The starting design is an antibody Fv that sits across helices and an adjoining loop of stage III sporulation protein AG from Eubacteriales.

Target sequence: MSGNSCVSTEYERQLGKELAEILEQMEGVGAVKVMLTLSEKKEGGSSFYESGNLPKVSGVLVVAQGGENPGIKQKILEAVEALFQIESHKISIVKKKP

Starting design: VH: QVQLQESGPGLVKPSETLSLTCTVSGFSDSTNYWHWVRQAPGKGLEWLGVISGGGGTDYNTPFTSRLTISVDTSKNQFSLKLSSVTAADTAVYYCARQRGLIIYHWGQGTLVTVSS VL: EIVLTQSPDFQSVTPKEKVTITCRASQSVFTNIHWYQQKPDQSPKLLIKHASRLVSGIPSRFSGSGSGTDFTLTINSLEAEDAATYYCQQGSLYTTTFGQGTKLEIK

Here is the predicted structure of the unmutated complex.
């Protein structure tokens, strides 16, 4: 049974939901959806534990009402960078349709 | 509900290796991160390191040369080994469970004394 | 590396009074600050997550605020059982640090 592939998918969803809930509390931000990916996923996932490396967030897509505003976009970017300690080019922030 | 219990020797001699195990019950998935945190008598909480269900680790910088954290999924356990201990390593050791972004669950702690 | 500095280190307080504890981060952490209560001889207990979200089952006299570098835990009407040490904690995805703690005693 592949624990890594199933677990990573569920973990990605849980992290995305938690980030969306936090971002929705920001002034000027409405509804938010977040999708993220982890870079340490293994094909087959069943190969048991890998040496040494924690899964890292490799990409984040934030779809947010208010995300088109440059000031809000910058604040969302800073929040995601602080939370996941990833580079800004791995973060995409786009407008969410009302 | 998830429960965590630390176990291991309460007394360790200087220069030897401190070895502890955290047994997890009620655990139903592997989307969690497992932490070791310690607290010297009368002092604050000090994070030691973390392990994922996949076995990846990260250690607090002062401990990178002495600390090993490992996981045994067949026994629902994760473990700590801290080598070359001194009296400064005397502390209550906690294991803890992170789900998502938050550490929600802590073990009750176990005191380890480093003494001749 | 993020350093969390709490203030005060110690406070002796009268029941029913308002208590304010601060936590300052050495760099911006957005709202990634969580507050724990630790009573004598007990493990830490999560009170507040993400700066201001009260955990289910925690009394409403506890509240938190802040974003960026400056955060506050408030106990609006202190009760005797609130005598404990309080820690702020910042958590990125894998790594974490704790503040040095604030000990509250009841007069």
């Amino acid at each position: 049974m592949s624990g890594n592939s199933c677990v990573s998918t569920e973990y990605e969803r849980q992290l995305g939901k938690e980030l969306a809930e936090i971002l929705e509390q920001m002034e000027g931000v409405g509804a938010v959806k977040v999708m993220l990916t982890l870079s340490e996923k293994k094909e087959g996932g069943s190969s048991f534990y890998e040496s040494g490396n924690l899964p890292k967030v490799s990409g984040v897509l934030v779809v947010a009402q208010g995300g088109e505003n440059p000031g809000i976009k910058q604040k969302i970017l800073e929040a995601v960078e602080a939370l996941f300690q990833i580079e800004s080019h791995k973060i995409s922030i786009v407008k969410k349709k009302p | 509900q998830v429960q965590l219990q630390e176990s291991g020797p309460g007394l360790v001699k200087p220069s030897e290796t401190l070895s502890l195990t955290c047994t997890v019950s009620g655990f139903s998935d592997s989307t969690n991160y497992w932490h070791w945190v310690r607290q010297a008598p009368g002092k604050g909480l000090e994070w030691l390191g973390v392990i994922s269900g996949g076995g990846g680790t990260d250690y607090n910088t002062p401990f990178t040369s002495r600390l090993t954290i490992s996981v045994d999924t067949s026994k629902n356990q994760f473990s700590l080994k801290l080598s070359s201990v001194t009296a400064a390593d005397t502390a209550v050791y906690y294991c803890a469970r992170q789900r998502g972004l938050i550490i929600y669950h802590w073990g009750q702690g176990t005191l380890v004394t480093v003494s001749s | 590396e993020i350093v969390l500095t709490q203030s005060p280190d110690f406070q002796s307080v009268t029941p029913k009074e308002k208590v304010t504890i601060t936590c300052r981060a050495s760099q911006s952490v957005f709202t990634n600050i969580h507050w724990y209560q630790q009573k004598p001889d007990q493990s830490p207990k999560l009170l507040i997550k993400h700066a201001s979200r009260l955990v289910s089952g925690i009394p409403s006299r506890f509240s938190g605020s802040g974003s960026g570098t400056d955060f506050t835990l408030t106990i609006n009407s202190l009760e005797a059982e609130d005598a404990a040490t309080y820690y702020c904690q910042q958590g990125s995805l894998y790594t974490t640090t704790f503040g040095q703690g604030t000990k509250l005693e009841i007069k």

All structures and effects here are computed rather than measured, with each outcome drawn from a comparison of predicted interfaces. Numbering runs sequentially along each chain, without an antibody numbering scheme. Binder residues are marked heavy or light, and all others belong to the target.

At the outset, heavy Tyr33 lies against Tyr11 and Leu54, while heavy Leu101 meets Leu15 and Glu18. Light Phe30 covers Ile22, Met26 and Ala79, light Leu93 rests on Leu15 and Phe84, and light Tyr94 runs along Leu54, Pro55 and Lys56. Each variant is built on and compared with the incumbent, the best design so far.

True or false: with light S92L/Y94L, the antibody is predicted to bind less well than the starting design. True, and by a wide margin. In CDR-L3, light Ser92 ordinarily touches Gln85, and light Tyr94 hydrogen-bonds to the backbone of Pro55 and Lys56. The variant cannot be placed reliably on the target. Leucine's inability to form side-chain hydrogen bonds may matter, but either mutation could contribute.

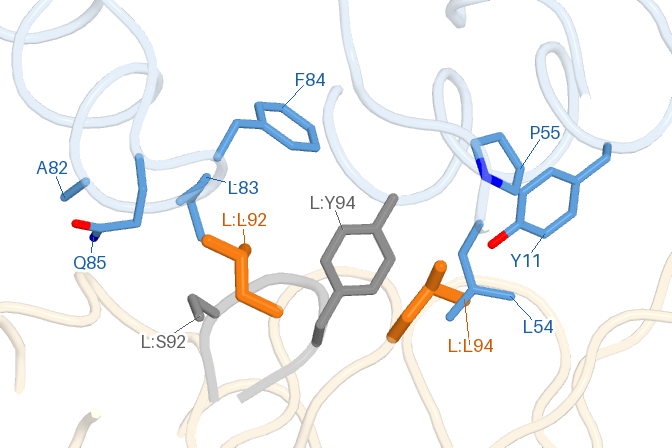
Light S92L/Y94L, with old side chains in gray, new ones in orange and target residues, including Leu54, Pro55 and Gln85, in blue. Throughout, dashed lines are the polar contacts of just the one model drawn; the text follows the consensus of the predictions, so the two can differ.

Should heavy T31I/G54Y go into the affinity-maturation round? It is optional, since predicted binding seems unaffected. In CDR-H1, isoleucine keeps threonine's contact with Tyr11 and adds Gln14. In CDR-H2, tyrosine reaches Val7, whereas glycine only grazes Tyr49 and Glu50. The extra contact brings no evident benefit, and the pair is left out.

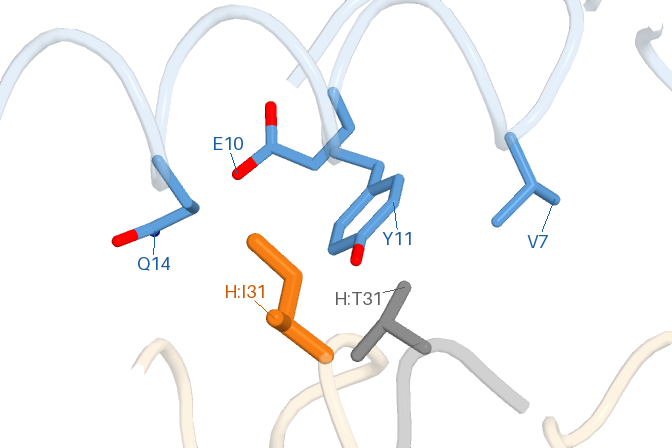
Heavy T31I beside Val7, Glu10, Tyr11 and Gln14.

Is predicted binding enhanced by light S28D/Y94R? No, it is greatly diminished. Light Ser28 in CDR-L1 only brushes Ala82, so suspicion falls more on losing light Tyr94, whose ring fits along Leu54 to Lys56 in a way a flexible, charged arginine may not. With no dependable pose for the variant, that remains an inference.

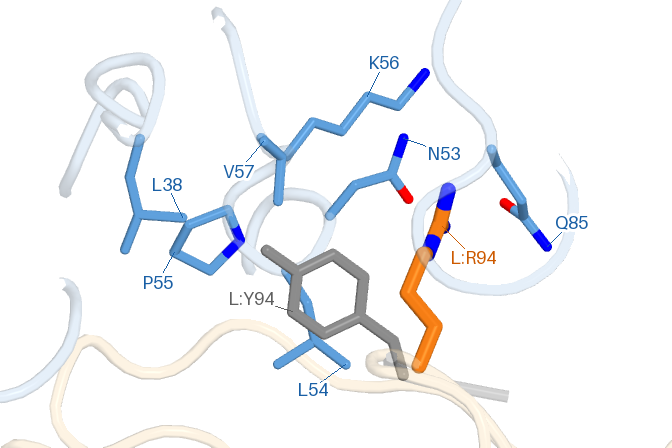
Light Y94R with the target stretch from Asn53 to Val57, plus Leu38 and Gln85.

True or false: light S28A/F30A weakens predicted binding. False; it binds about as well in the model. Light residue 28 still skims Ala82, while alanine at light 30 keeps only a trace of the ring's packing on Ile22 and Ala79. The contacts do not explain why this costs so little. The starting design remains the incumbent.

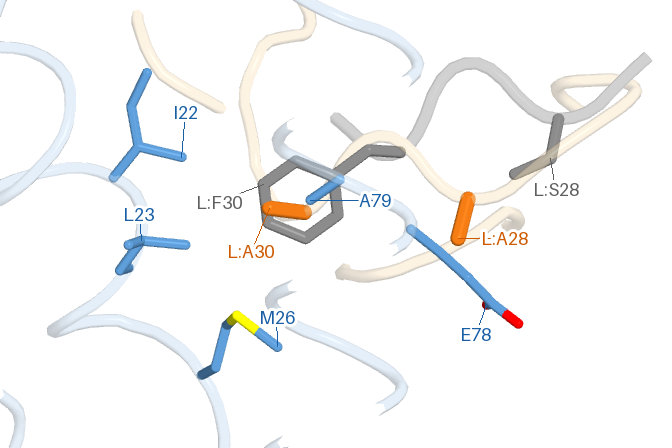
Light S28A/F30A near Ile22, Met26 and Ala79.

Does heavy I102T belong in the maturation round? It is optional, as computed binding hardly moves. Threonine puts a hydroxyl at this CDR-H3 position, but like isoleucine it makes only glancing contact with Glu18. The incumbent stays.

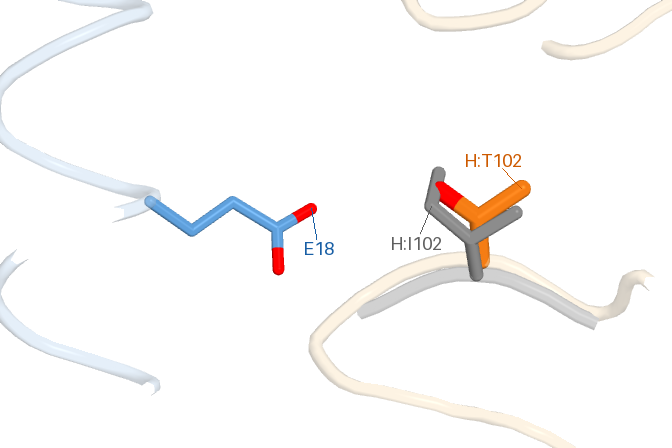
Heavy I102T next to Glu18.

Does heavy D58N/I102T enhance predicted binding? Yes, and it becomes the incumbent. Heavy Asn58 in CDR-H2 settles against Leu54, which the aspartate scarcely reaches, and heavy Thr102 now hydrogen-bonds to Glu18. Heavy Val50 also meets Leu54, although light Tyr94 lets go of Pro55. Since heavy I102T alone is neutral, heavy D58N appears necessary, by itself or in partnership. An uncharged amide plausibly sits more easily beside leucine than a carboxylate does.

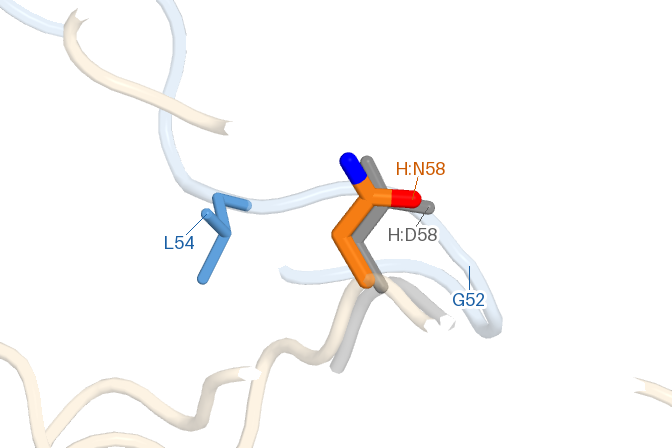
Heavy D58N with Gly52 and Leu54.

True or false: with light V29G, modelled binding falls below the incumbent's. False; it improves, and the mutation is kept. Neither valine nor glycine at this CDR-L1 position holds a lasting contact with the target. Elsewhere, heavy Tyr33 gains a hydrogen bond to Tyr11, heavy Leu101 reaches Phe84, and light Phe30 shifts from Leu23 and Met26 toward Ala82. Glycine may act indirectly by letting the loop settle differently.

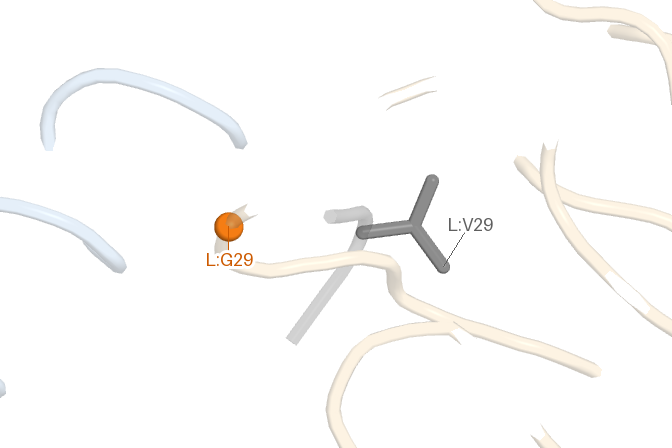
Light V29G, with the old binder laid onto the new pose and no target residue near enough to draw.

Should heavy G56S be taken into maturation? No; it seems to undermine predicted binding. Glycine in CDR-H2 lightly touches Gly52, Asn53 and Leu54, whereas serine packs against the last two and hydrogen-bonds to the Asn53 backbone. These added contacts do not account for the loss. Perhaps the turn needs a backbone shape that glycine adopts more readily.

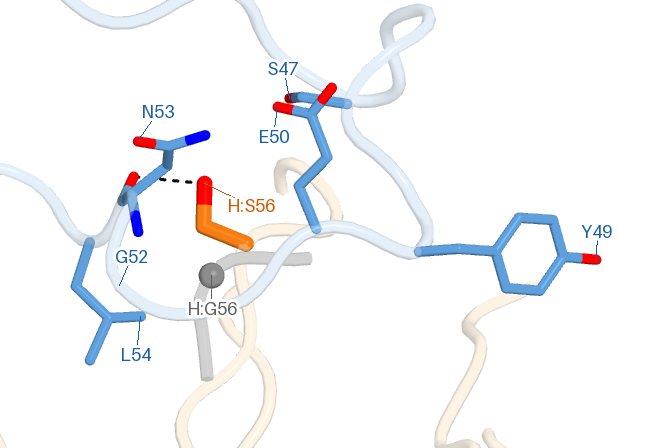
Heavy G56S beside the target loop, including Gly52, Asn53 and Leu54.

Is binding expected to be stronger with heavy G56F/T102H? No, much weaker. Phenylalanine lies on Leu54 and histidine preserves the hydrogen bond to Glu18, but heavy Leu101 loses Leu83, light Phe30 loses Ile22, and light Tyr94 loses a bond to the Val57 backbone. The larger side chains may shift the whole fit. This agrees with a preference for glycine at heavy 56, though histidine could share the blame.

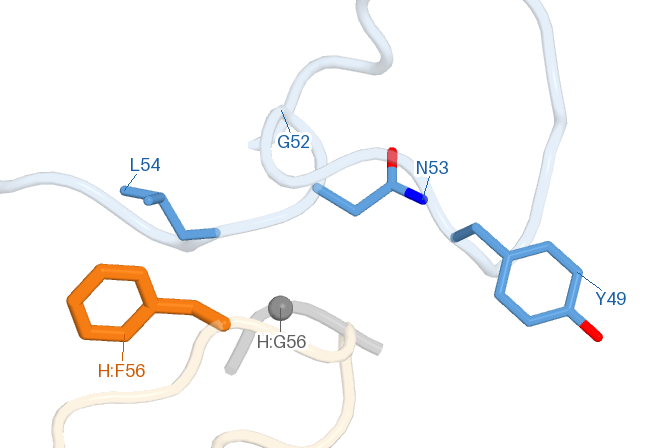
Heavy G56F with Tyr49, Gly52, Asn53 and Leu54.

True or false: light R53F lowers predicted affinity. False; it is about the same. In CDR-L2, arginine forms a salt bridge with Glu21 and a hydrogen bond to its backbone. Phenylalanine gives up both but still leans on Glu21 and Gln25, suggesting that the charge pair is worth little, as is common where water competes. The incumbent keeps its arginine.

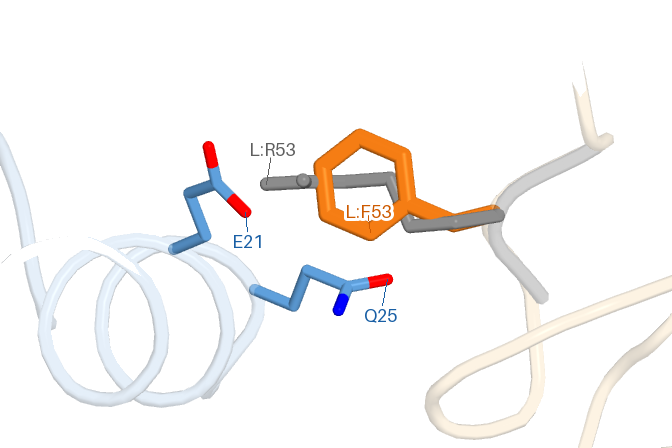
Light R53F facing Glu21 and Gln25.

Is heavy S30M with light Y94V worth taking into maturation? No; computed binding declines. In the incumbent, light Tyr94 touches Leu54, Lys56, Phe84 and Gln85 and hydrogen-bonds to the backbone of Pro55 and Val57. Valine retains only Leu54. Methionine at heavy 30, where serine has no stable contact, merely grazes Ser47. Losing tyrosine's reach and hydroxyl is the likelier cause.

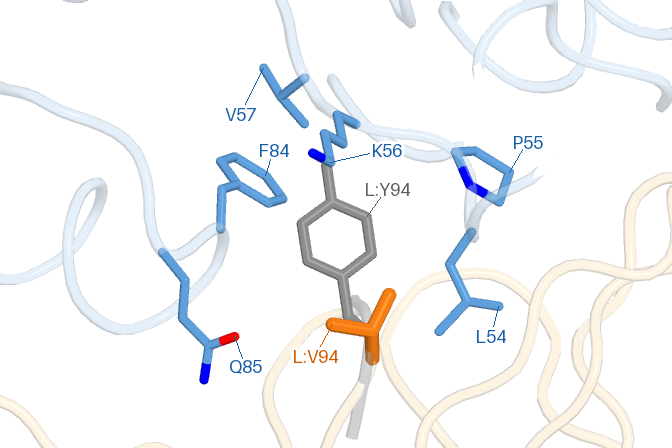
Light Y94V among Leu54, Pro55, Lys56, Val57, Phe84 and Gln85.

Is predicted binding enhanced by heavy D29I with light S92N? Yes, and both mutations are carried forward. Light Asn92 keeps serine's contact with Leu83 but drops its hydrogen bond to Gln85, and heavy residue 29 has no consistent target contact before or after. The gain may come from rearrangement: heavy Asn32 and the heavy Gly100 backbone now bond to Gln14, while some contacts with Tyr11 lapse. Neither mutation can be credited separately.

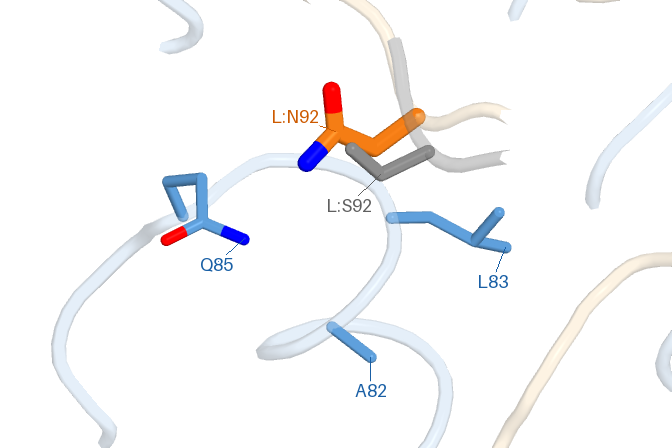
Light S92N near Ala82, Leu83 and Gln85.

True or false: with light F30L/L93V, the antibody is expected to bind less well than the incumbent. True, far less well. Light Phe30 covers Ile22, Ala79, Ala82 and Leu83, and leucine holds none of them. Light Val93 keeps its predecessor's contacts with Leu15, Phe84 and the Leu83 backbone, though heavy Leu101 slips off Phe84. The missing ring is an obvious suspect, yet alanine is tolerated there in the starting design, so the changed background or the shorter, branched valine may matter.

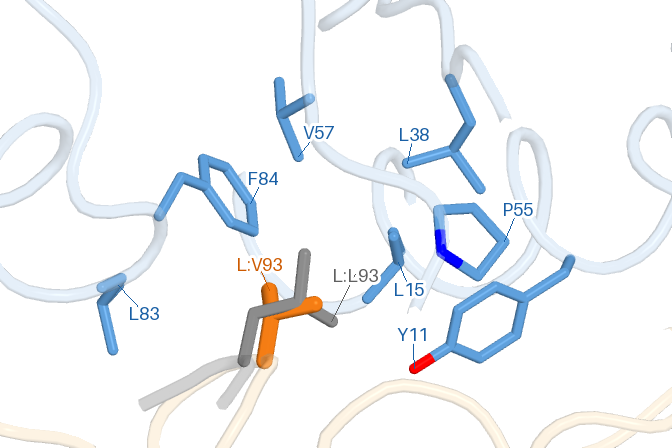
Light L93V with surrounding target residues, including Leu15, Leu83 and Phe84.

Should light N92F join the maturation round? No; it appears to reduce modelled binding. Phenylalanine adds Ala82 to the existing Leu83 contact, but light Tyr94 moves its hydrogen bond from Val57 to Pro55, and heavy Val50 and heavy Asn58 both leave Leu54. Bulk here may buy local packing at the expense of the heavy chain's fit.

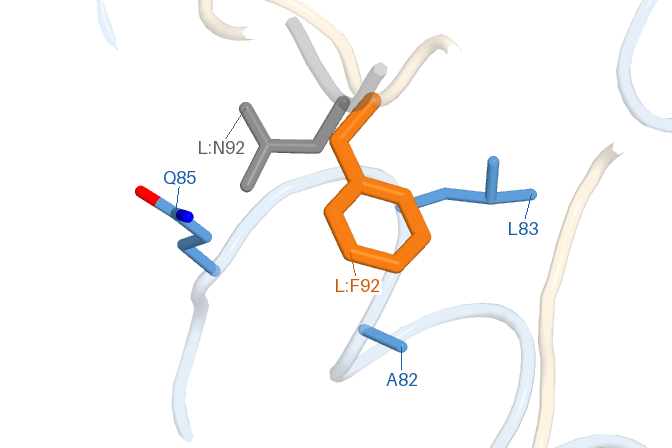
Light N92F beside Ala82, Leu83 and Gln85.

Does heavy Y33K/S52N strengthen predicted binding? No, it weakens it sharply. Heavy Tyr33 spans Tyr11 and Leu54, whereas lysine packs and hydrogen-bonds only with Tyr11. Heavy residue 52 trades Pro55 for Leu54, heavy Val50 loses Leu54, and heavy Gly100 loses its bond to Gln14. An aromatic bridge between helix and loop probably matters, although this pair does not isolate it.

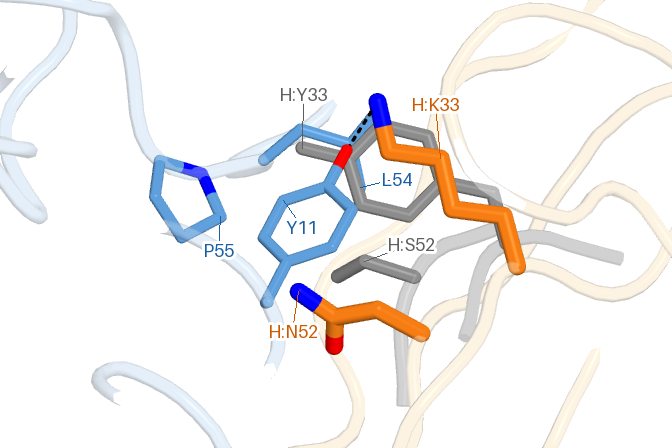
Heavy Y33K/S52N with Tyr11, Leu54 and Pro55.

True or false: heavy N32Q costs the incumbent some predicted affinity. False; the two are about level. The longer amide in CDR-H1 still hydrogen-bonds to Gln14, and it packs against Tyr11 in place of a backbone hydrogen bond. Heavy Thr31 gains Val7, while heavy Val50 loses Leu54 and heavy Gly100 loses Gln14. The exchanges seem to cancel, and asparagine stays.

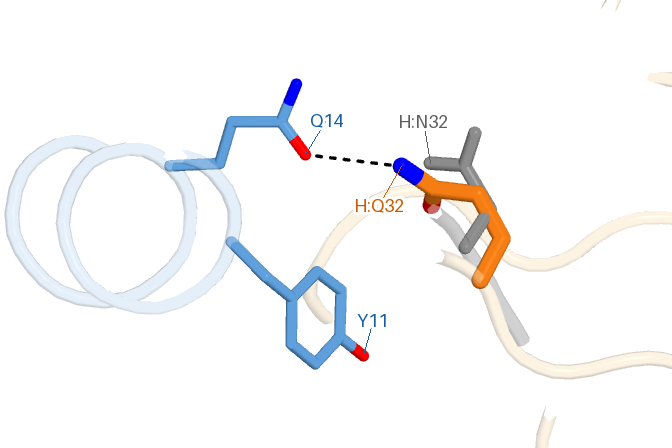
Heavy N32Q next to Tyr11 and Gln14.

Should heavy T31G with light S52T enter maturation? It is optional; predicted binding looks unchanged. Heavy Thr31 by now only skims Val7, Tyr11 and Gln14, so glycine has little to give up. Threonine at light 52 keeps a hydroxyl and the hydrogen bond to Gln25. Heavy Asn32 and heavy Gly100 lose their bonds to Gln14 without evident cost. The pair is not adopted.

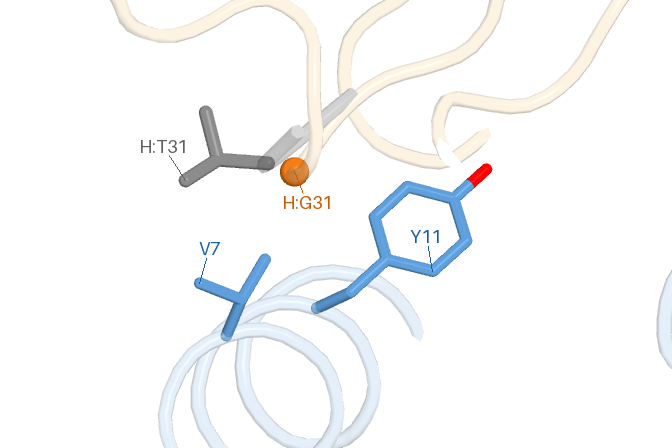
Heavy T31G near Val7 and Tyr11.

Is computed binding enhanced by heavy G100S with light N32L? Yes, and the pair is kept. In CDR-H3, glycine offers only a backbone bond to Gln14. Serine hydrogen-bonds to Glu18 and the backbone of Gln14 and Leu15, and nestles against Leu15 and Glu18. In CDR-L1, leucine extends asparagine's Leu83 contact to Ile22. A small hydroxyl near polar groups and a hydrocarbon on a nonpolar patch could both help, but their shares are unknown.

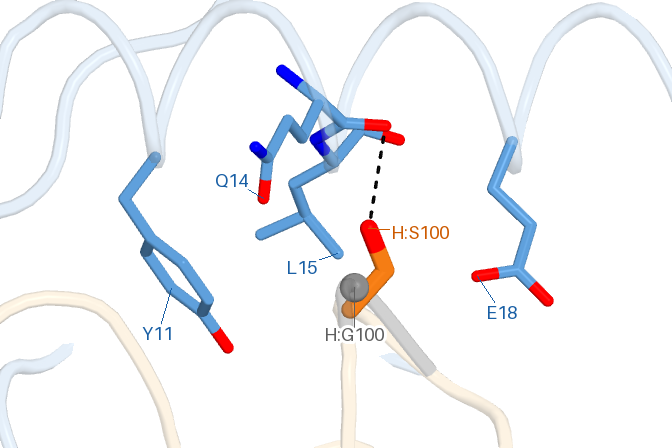
Heavy G100S with Tyr11, Gln14, Leu15 and Glu18.

This variant is the best overall, with a confidently modelled interface and far better predicted binding than the start. It carries heavy D29I/D58N/G100S/I102T and light V29G/N32L/S92N.

Final design: VH: QVQLQESGPGLVKPSETLSLTCTVSGFSISTNYWHWVRQAPGKGLEWLGVISGGGGTNYNTPFTSRLTISVDTSKNQFSLKLSSVTAADTAVYYCARQRSLTIYHWGQGTLVTVSS VL: EIVLTQSPDFQSVTPKEKVTITCRASQSGFTLIHWYQQKPDQSPKLLIKHASRLVSGIPSRFSGSGSGTDFTLTINSLEAEDAATYYCQQGNLYTTTFGQGTKLEIK

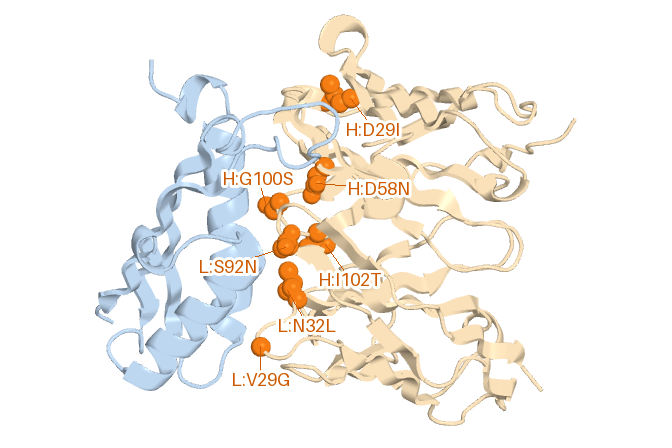
The whole final complex, with the target in pale blue, the binder in pale orange and side chains that differ from the start as orange spheres.

The predictions favor a binder that covers the target's nonpolar patch of Leu15, Ile22, Leu83 and Phe84 with hydrophobic side chains, here heavy Leu101, light Phe30, light Leu32 and light Leu93. They favor tyrosines that span neighboring surfaces: heavy Tyr33 between Tyr11 and Leu54, and light Tyr94 between Leu54 and Phe84, with hydrogen bonds to the target backbone. Small hydroxyl side chains at heavy 100 and 102 suit Glu18, and neutral amides at heavy 58 and light 92 suit Leu54 and Leu83 respectively. Glycine is preferred at heavy 56 and, away from direct contact, at light 29. Many of these preferences rest on paired mutations.

The predictions argue against replacing either tyrosine, adding a side chain at heavy 56, placing a bulky ring at light 92, or shrinking light 30 and 93 together. Heavy 31 and light 53 are more forgiving, and an added local contact is no guarantee of better predicted binding.